A nanobody against a Faecalibacterium Tat pathway signal sequence domain protein

The starting design was a nanobody whose long CDR3 loop lay alongside the C-terminal segment of its target, a Tat pathway signal sequence domain protein from Faecalibacterium.

Target sequence: MELKFSRRVFLKSAAAAALAVSAAGLTACGSGDLVANANGLNDTAELREIKMTVRSLSYGYASDGTFYLVPEVLINNGSAAGIPIDPANGSFKLRVNGSKDLTMDSGTMAFLKKNKSWNAMEKRTLNRGQYEKGHLCGTGKDISFDYVQILFFPNPQDNKTYLSCKVYKKEANTIIIAQ

Starting design: EVQLVESGGGLVQPGGSLRLSCAASGFIFSTAIMSWVRQAPGKGLEWIGRIFGDGDPAYNPSLKSLVTISRDNSKNTLYLQMNSLRAEDTATYYCAREAMIIDPDGEVIGFTADYWGQGTTVTVSS

Co-folded model of the target and the binder:
Amino acid sequence: MELKFSRRVFLKSAAAAALAVSAAGLTACGSGDLVANANGLNDTAELREIKMTVRSLSYGYASDGTFYLVPEVLINNGSAAGIPIDPANGSFKLRVNGSKDLTMDSGTMAFLKKNKSWNAMEKRTLNRGQYEKGHLCGTGKDISFDYVQILFFPNPQDNKTYLSCKVYKKEANTIIIAQ
Amino acid sequence: EVQLVESGGGLVQPGGSLRLSCAASGFIFSTAIMSWVRQAPGKGLEWIGRIFGDGDPAYNPSLKSLVTISRDNSKNTLYLQMNSLRAEDTATYYCAREAMIIDPDGEVIGFTADYWGQGTTVTVSS
């Protein structure tokens, strides 16, 4: 059975499912945000039957000071609607220390392609019952990394509804970026 | 905090076999690159091999026929199986975690150990 993705059905489902959904870490605040929260690697955030789990995190600094962050993310869509996955164009944010969003575009995602240990997350539509697992790459300058929030927006045009996972540096693997 | 604890060392007769274990904690083991390194008395460090998170190993060619590296990601444990041991295999054996060295194009160009265990001593003697 395949549902049409004619509008942001999961937003309406989340409003209706507010009576039925009891996801751990769900935050409703006075700003109108609807956020499902996870804490640490392998903890799952769930919002309207959409799940996000961060499976690993790697980081490093190039000799010119450029910070690289490489999370491995699992998205599972149990909702009635297809959801877009477009890592280079708004589906994800990598927010360092609660305030600074890393650059994530086609160039930073291309960094992943030559390393056999990584599987770059590809642009696709994720239909009901499907999952997507892959790596993301974000970069930035002048980053003093303590923790990151990996944010997933099931509808990139709705920046108030998202899943979040907070991961501290102590859980991350180090990589070395040669110049 | 990252911890690597080797065990399974001891006295073994020439021709014998031994399996070393390394218990890992404080990091995500299943994606980490792990390695074994040894140091014979009065000698420098000798790299034995590494194993990627998916279980794909690479060995020092001079030791490849004598050793097998494996991992159990469900137990956060790295293993070194050694067979047909000789007196020259007497050494302290170290478990290590490795960081990839990656060039700006994203290619892996090397590895370096970023954490080491305390080692376990293997003595091959009659």

Numbering runs sequentially along each chain and follows no antibody scheme. In CDR3, M100 and I102 formed backbone hydrogen bonds with target I176, and I102 also with A178. Their side chains met a hydrophobic patch made of target F111, W118 and I175, while binder A99 and I101 rested on I176. CDR1 added a smaller site, with I28 against target L41 and T31 against target S56 and N173. All structures, and all verdicts on whether binding rose, fell or held, were computed rather than measured.

The first round tried F27I in CDR1, which ranked lower than the starting design, the initial baseline. F27 had no steady contact with the target, yet the variant could not be placed reliably. The contacts do not explain this, although the aromatic ring may have supported the shape of CDR1.

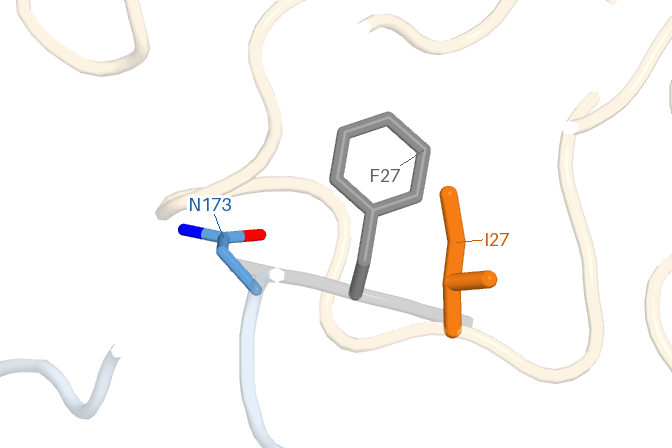
F27I near target N173, with the old side chain gray, the new one orange and the target's residues blue. Dashes in these pictures mark polar contacts in a single prediction; the text goes by what most predictions agree on, which may be fewer bonds.

In round two, A99V in CDR3 came out ahead in the prediction and became the baseline. Alanine had touched only target I176, whereas valine reached T174 as well. Its two extra methyl groups probably filled space beside these branched side chains.

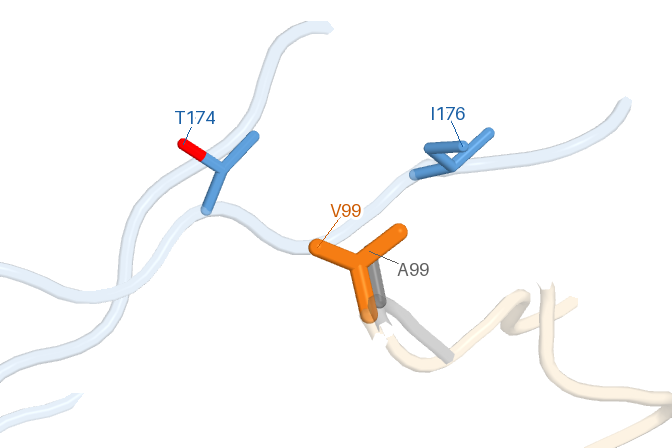
A99V with target T174 and I176.

With T31V in round three, the modelled interaction got weaker. Valine kept this CDR1 position's contact with target S56 and its backbone hydrogen bond to N173, but lost the side-chain bond to N173. Binder I28 also left target E171, its partner in the baseline. Since valine and threonine are similar in shape, the missing hydroxyl was the likely cause.

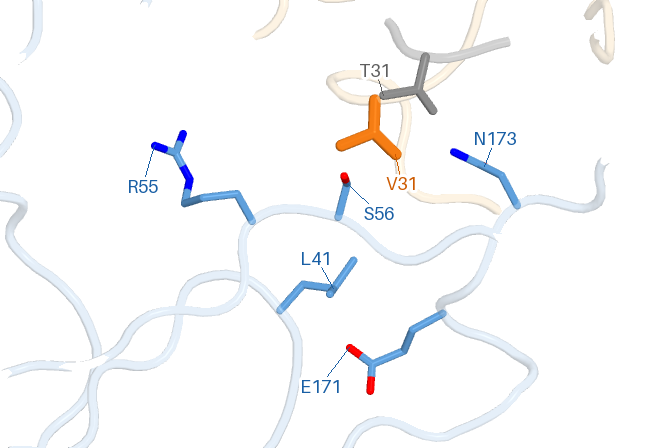
T31V with target S56, E171 and N173.

Round four made G106A in CDR3, which ranked far lower. Glycine had only brushed target F111, K114 and N115, and the alanine variant had no dependable pose. There may have been no room for a methyl group, or the loop may have needed a backbone conformation that favors glycine.

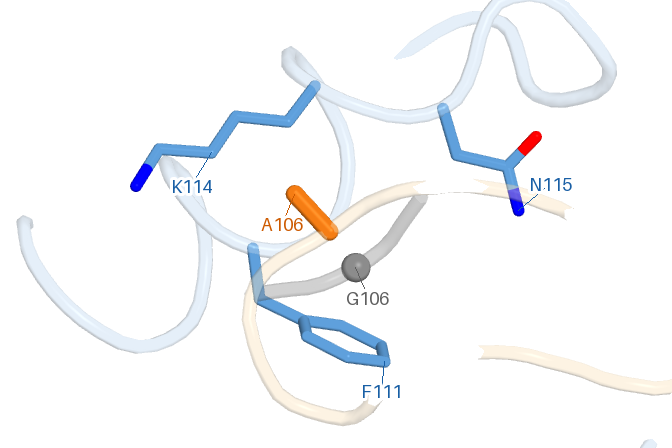
G106A with target F111, K114 and N115.

P104Y, in round five, left predicted binding about the same and was not kept. Tyrosine preserved this CDR3 position's contacts with target A178 and Q179, reached A62, and formed hydrogen bonds with S63 and the backbone of D64. The cost of removing water from polar groups, or of losing proline's rigidity, may have offset these additions.

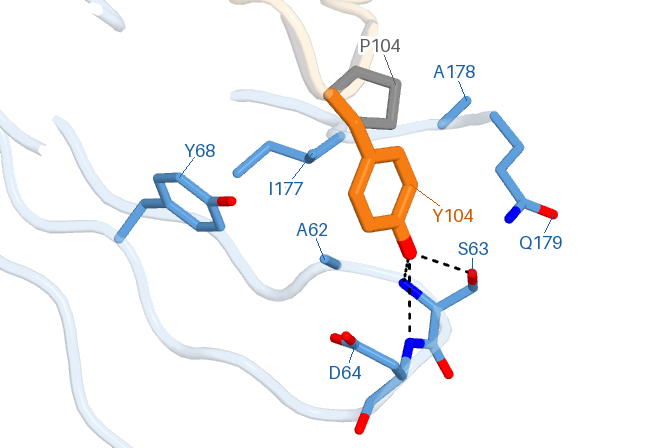
P104Y with target A62, S63, D64, A178 and Q179.

The sixth round's edit, E107I in CDR3, was expected to hurt. Both side chains lay against target K114, but only glutamate could complement the lysine's positive charge, which plausibly accounted for the difference.

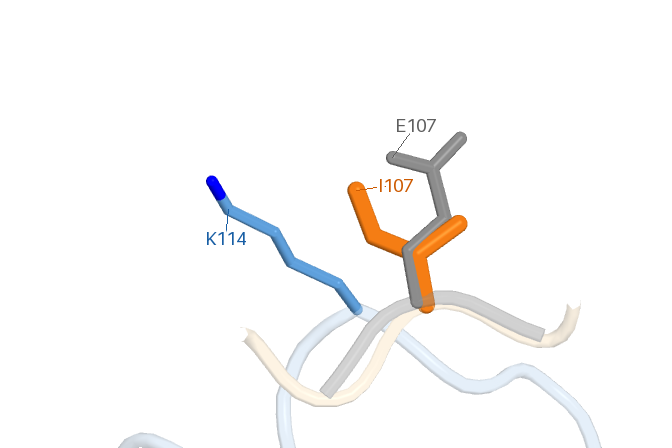
E107I with target K114.

Round seven combined I102Q and I109S in CDR3 and came out far behind in the prediction. I102 had sat on target F111, W118 and I175, while I109 only grazed A178. The variant could not be positioned with confidence. A polar glutamine would suit that hydrophobic patch poorly, but neither edit was tested alone, so the loss could not be assigned to one.

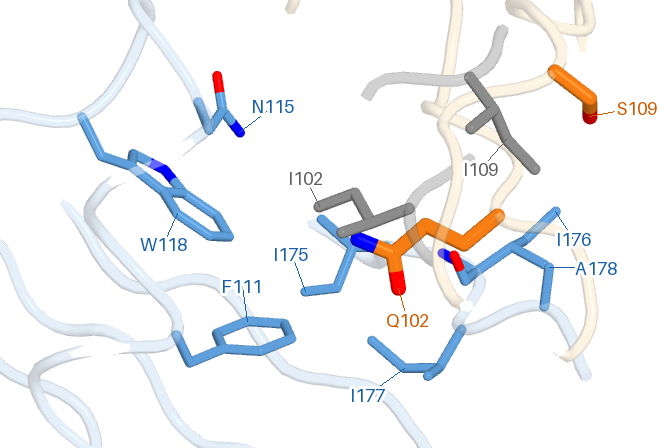
I102Q and I109S, laid onto the earlier design's pose, with target F111, W118, I175 and A178.

Round eight introduced M100T, and the variant was expected to be a much weaker binder. Methionine had lain against target W118 and I175, and with threonine no reliable arrangement emerged. A short, branched, polar side chain probably could not replace a long, flexible one against the tryptophan ring.

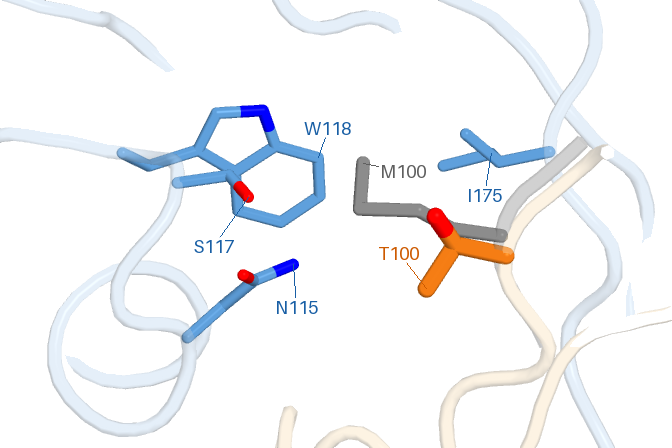
M100T with target W118 and I175.

In round nine, I28T and I102L together ranked higher, and both entered the baseline. In CDR1, threonine replaced a packing contact on target E171 with a hydrogen bond to its backbone. In CDR3, leucine kept the backbone bonds to target I176 and A178 and still met W118 and I175, though not F111 in this model. Both changes made chemical sense, but their contributions were not separated here.

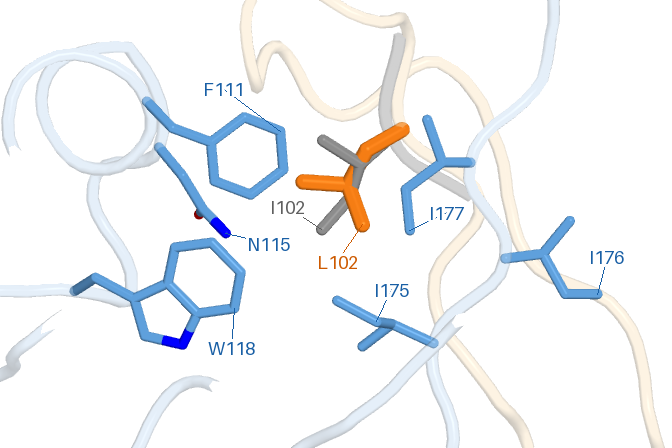
I102L with target F111, W118, I175 and I176.

The prediction was essentially unchanged by A32Y in round ten, so alanine stayed. This CDR1 residue had scarcely reached target N173, whereas tyrosine lay against it and bonded to the backbone of T174. As at position 104, a tyrosine added contacts without a computed benefit.

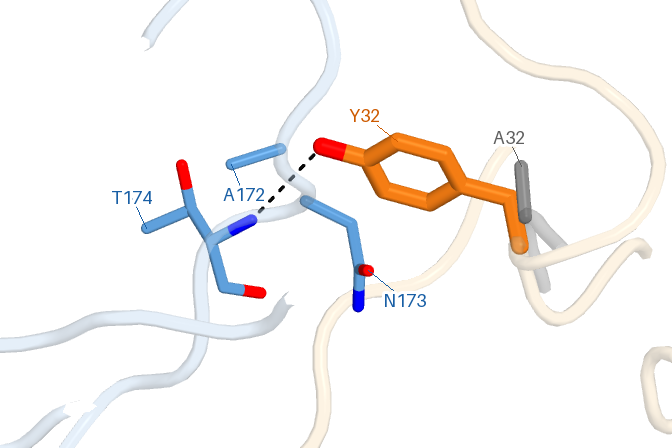
A32Y with target A172, N173 and T174.

Round eleven made the reversal V99A, which weakened the modelled interaction. Valine's packing against target T174 and I176 dwindled to glancing contact. This agreed with round two in suggesting that the extra bulk was useful, and valine remained.

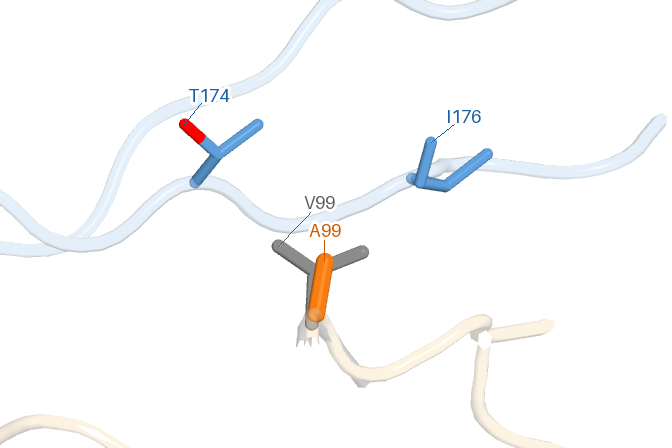
V99A with target T174 and I176, the old binder laid onto the new pose.

With D103S in round twelve, the modelled interaction got stronger, and the edit was carried forward. Neither residue did more than skim the target near F111 and I177. Elsewhere in CDR3, G106 gained a backbone hydrogen bond with target N115, while L102 lost contact with target I175 and E107 with target K114. The benefit may therefore have been indirect, with a small, neutral residue letting the loop settle differently.

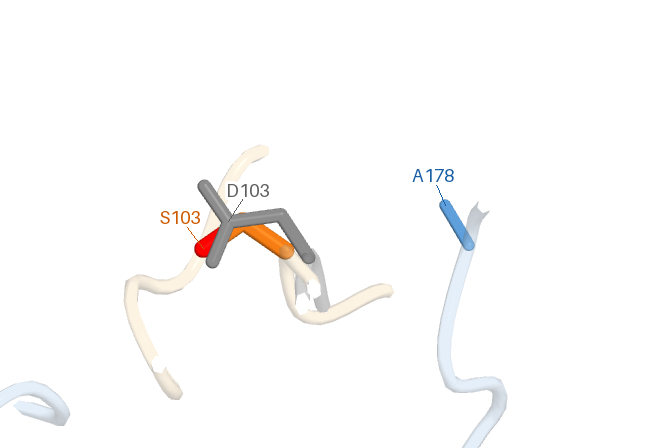
D103S with target A178.

T28I, in round thirteen, came out behind in the prediction. By then T28 only lightly touched the target around E171. Isoleucine packed against E171, but the binder shifted and G106 lost its bond to target N115, even as L102 and D105 gained contacts with target I175 and K114, respectively. Threonine's advantage seemed to lie in the pose it allowed more than in any single bond of its own.

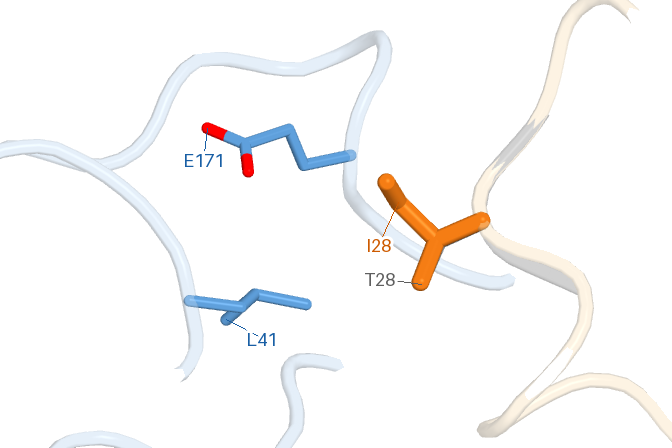
T28I with target L41 and E171, the old binder laid onto the new pose.

Round fourteen tested I101V, which ranked level with the baseline and was not adopted. Both side chains rested on target I176, suggesting that isoleucine's extra carbon added little.

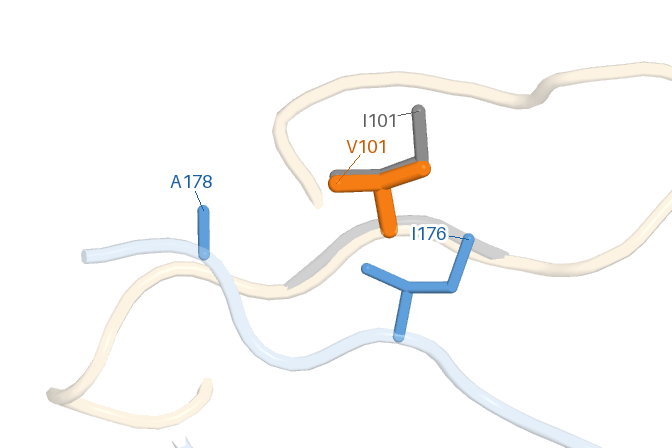
I101V with target I176 and A178.

In round fifteen, T112N in CDR3 was expected to hurt greatly. Both residues made only marginal contact with target I176, but the bond between binder G106 and target N115 disappeared. The local contacts do not explain so large a drop; threonine may have helped to hold the loop in shape.

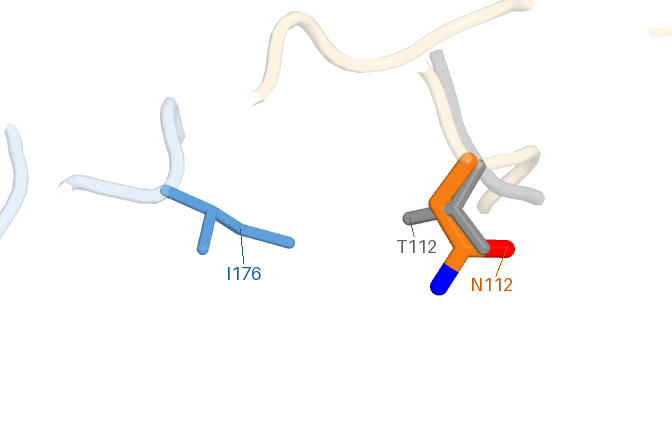
T112N with target I176.

Round sixteen paired T31V with I101V and ranked lower. V31 touched target L41 and S56 but made no hydrogen bond to N173, while V101 stayed on I176. Binder L102 and E107 regained their contacts with target I175 and K114, and G106 lost its bond to N115. Because I101V alone had been neutral on this baseline, T31V was the probable cause.

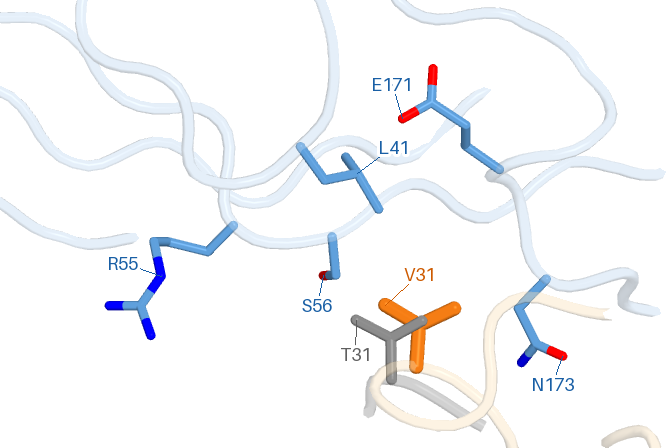
T31V with target L41, S56 and N173.

The best design was the baseline from round twelve, carrying I28T, A99V, I102L and D103S. It ranked far higher than the start, and its confidently predicted interface included L102 against target F111 and W118 and a salt bridge from D105 to target K114.

Final design: EVQLVESGGGLVQPGGSLRLSCAASGFTFSTAIMSWVRQAPGKGLEWIGRIFGDGDPAYNPSLKSLVTISRDNSKNTLYLQMNSLRAEDTATYYCAREVMILSPDGEVIGFTADYWGQGTTVTVSS

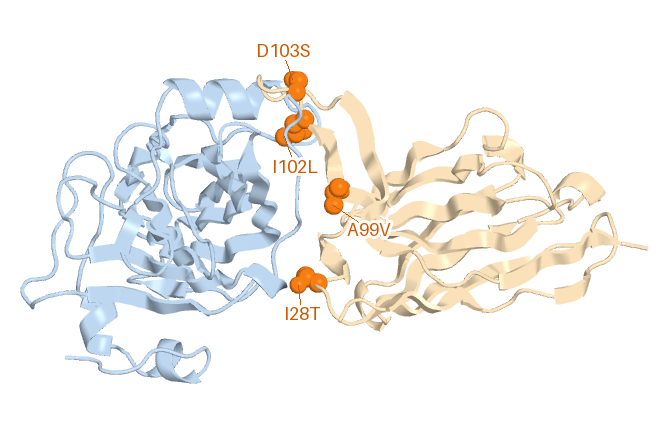
The final complex, with the target pale blue, the binder pale orange and the side chains that differ from the start as orange spheres.

Overall, the predictions favored a CDR3 that paired its backbone with target I176 and A178 and covered the nearby hydrophobic surface. On the binder, that meant valine over alanine at 99, methionine at 100, isoleucine or valine at 101, and a nonpolar residue such as leucine at 102. They also favored S103, G106 and T112, perhaps for a loop shape that reaches target N115, and acidic residues near target K114. In CDR1 they preferred phenylalanine at 27, threonine at 28, and a hydroxyl at 31 for target N173. Tyrosines at 32 and 104 brought no predicted gain. The changes most disfavored were alanine at 106, asparagine at 112, and those that put polar side chains in place of CDR3's hydrophobic ones.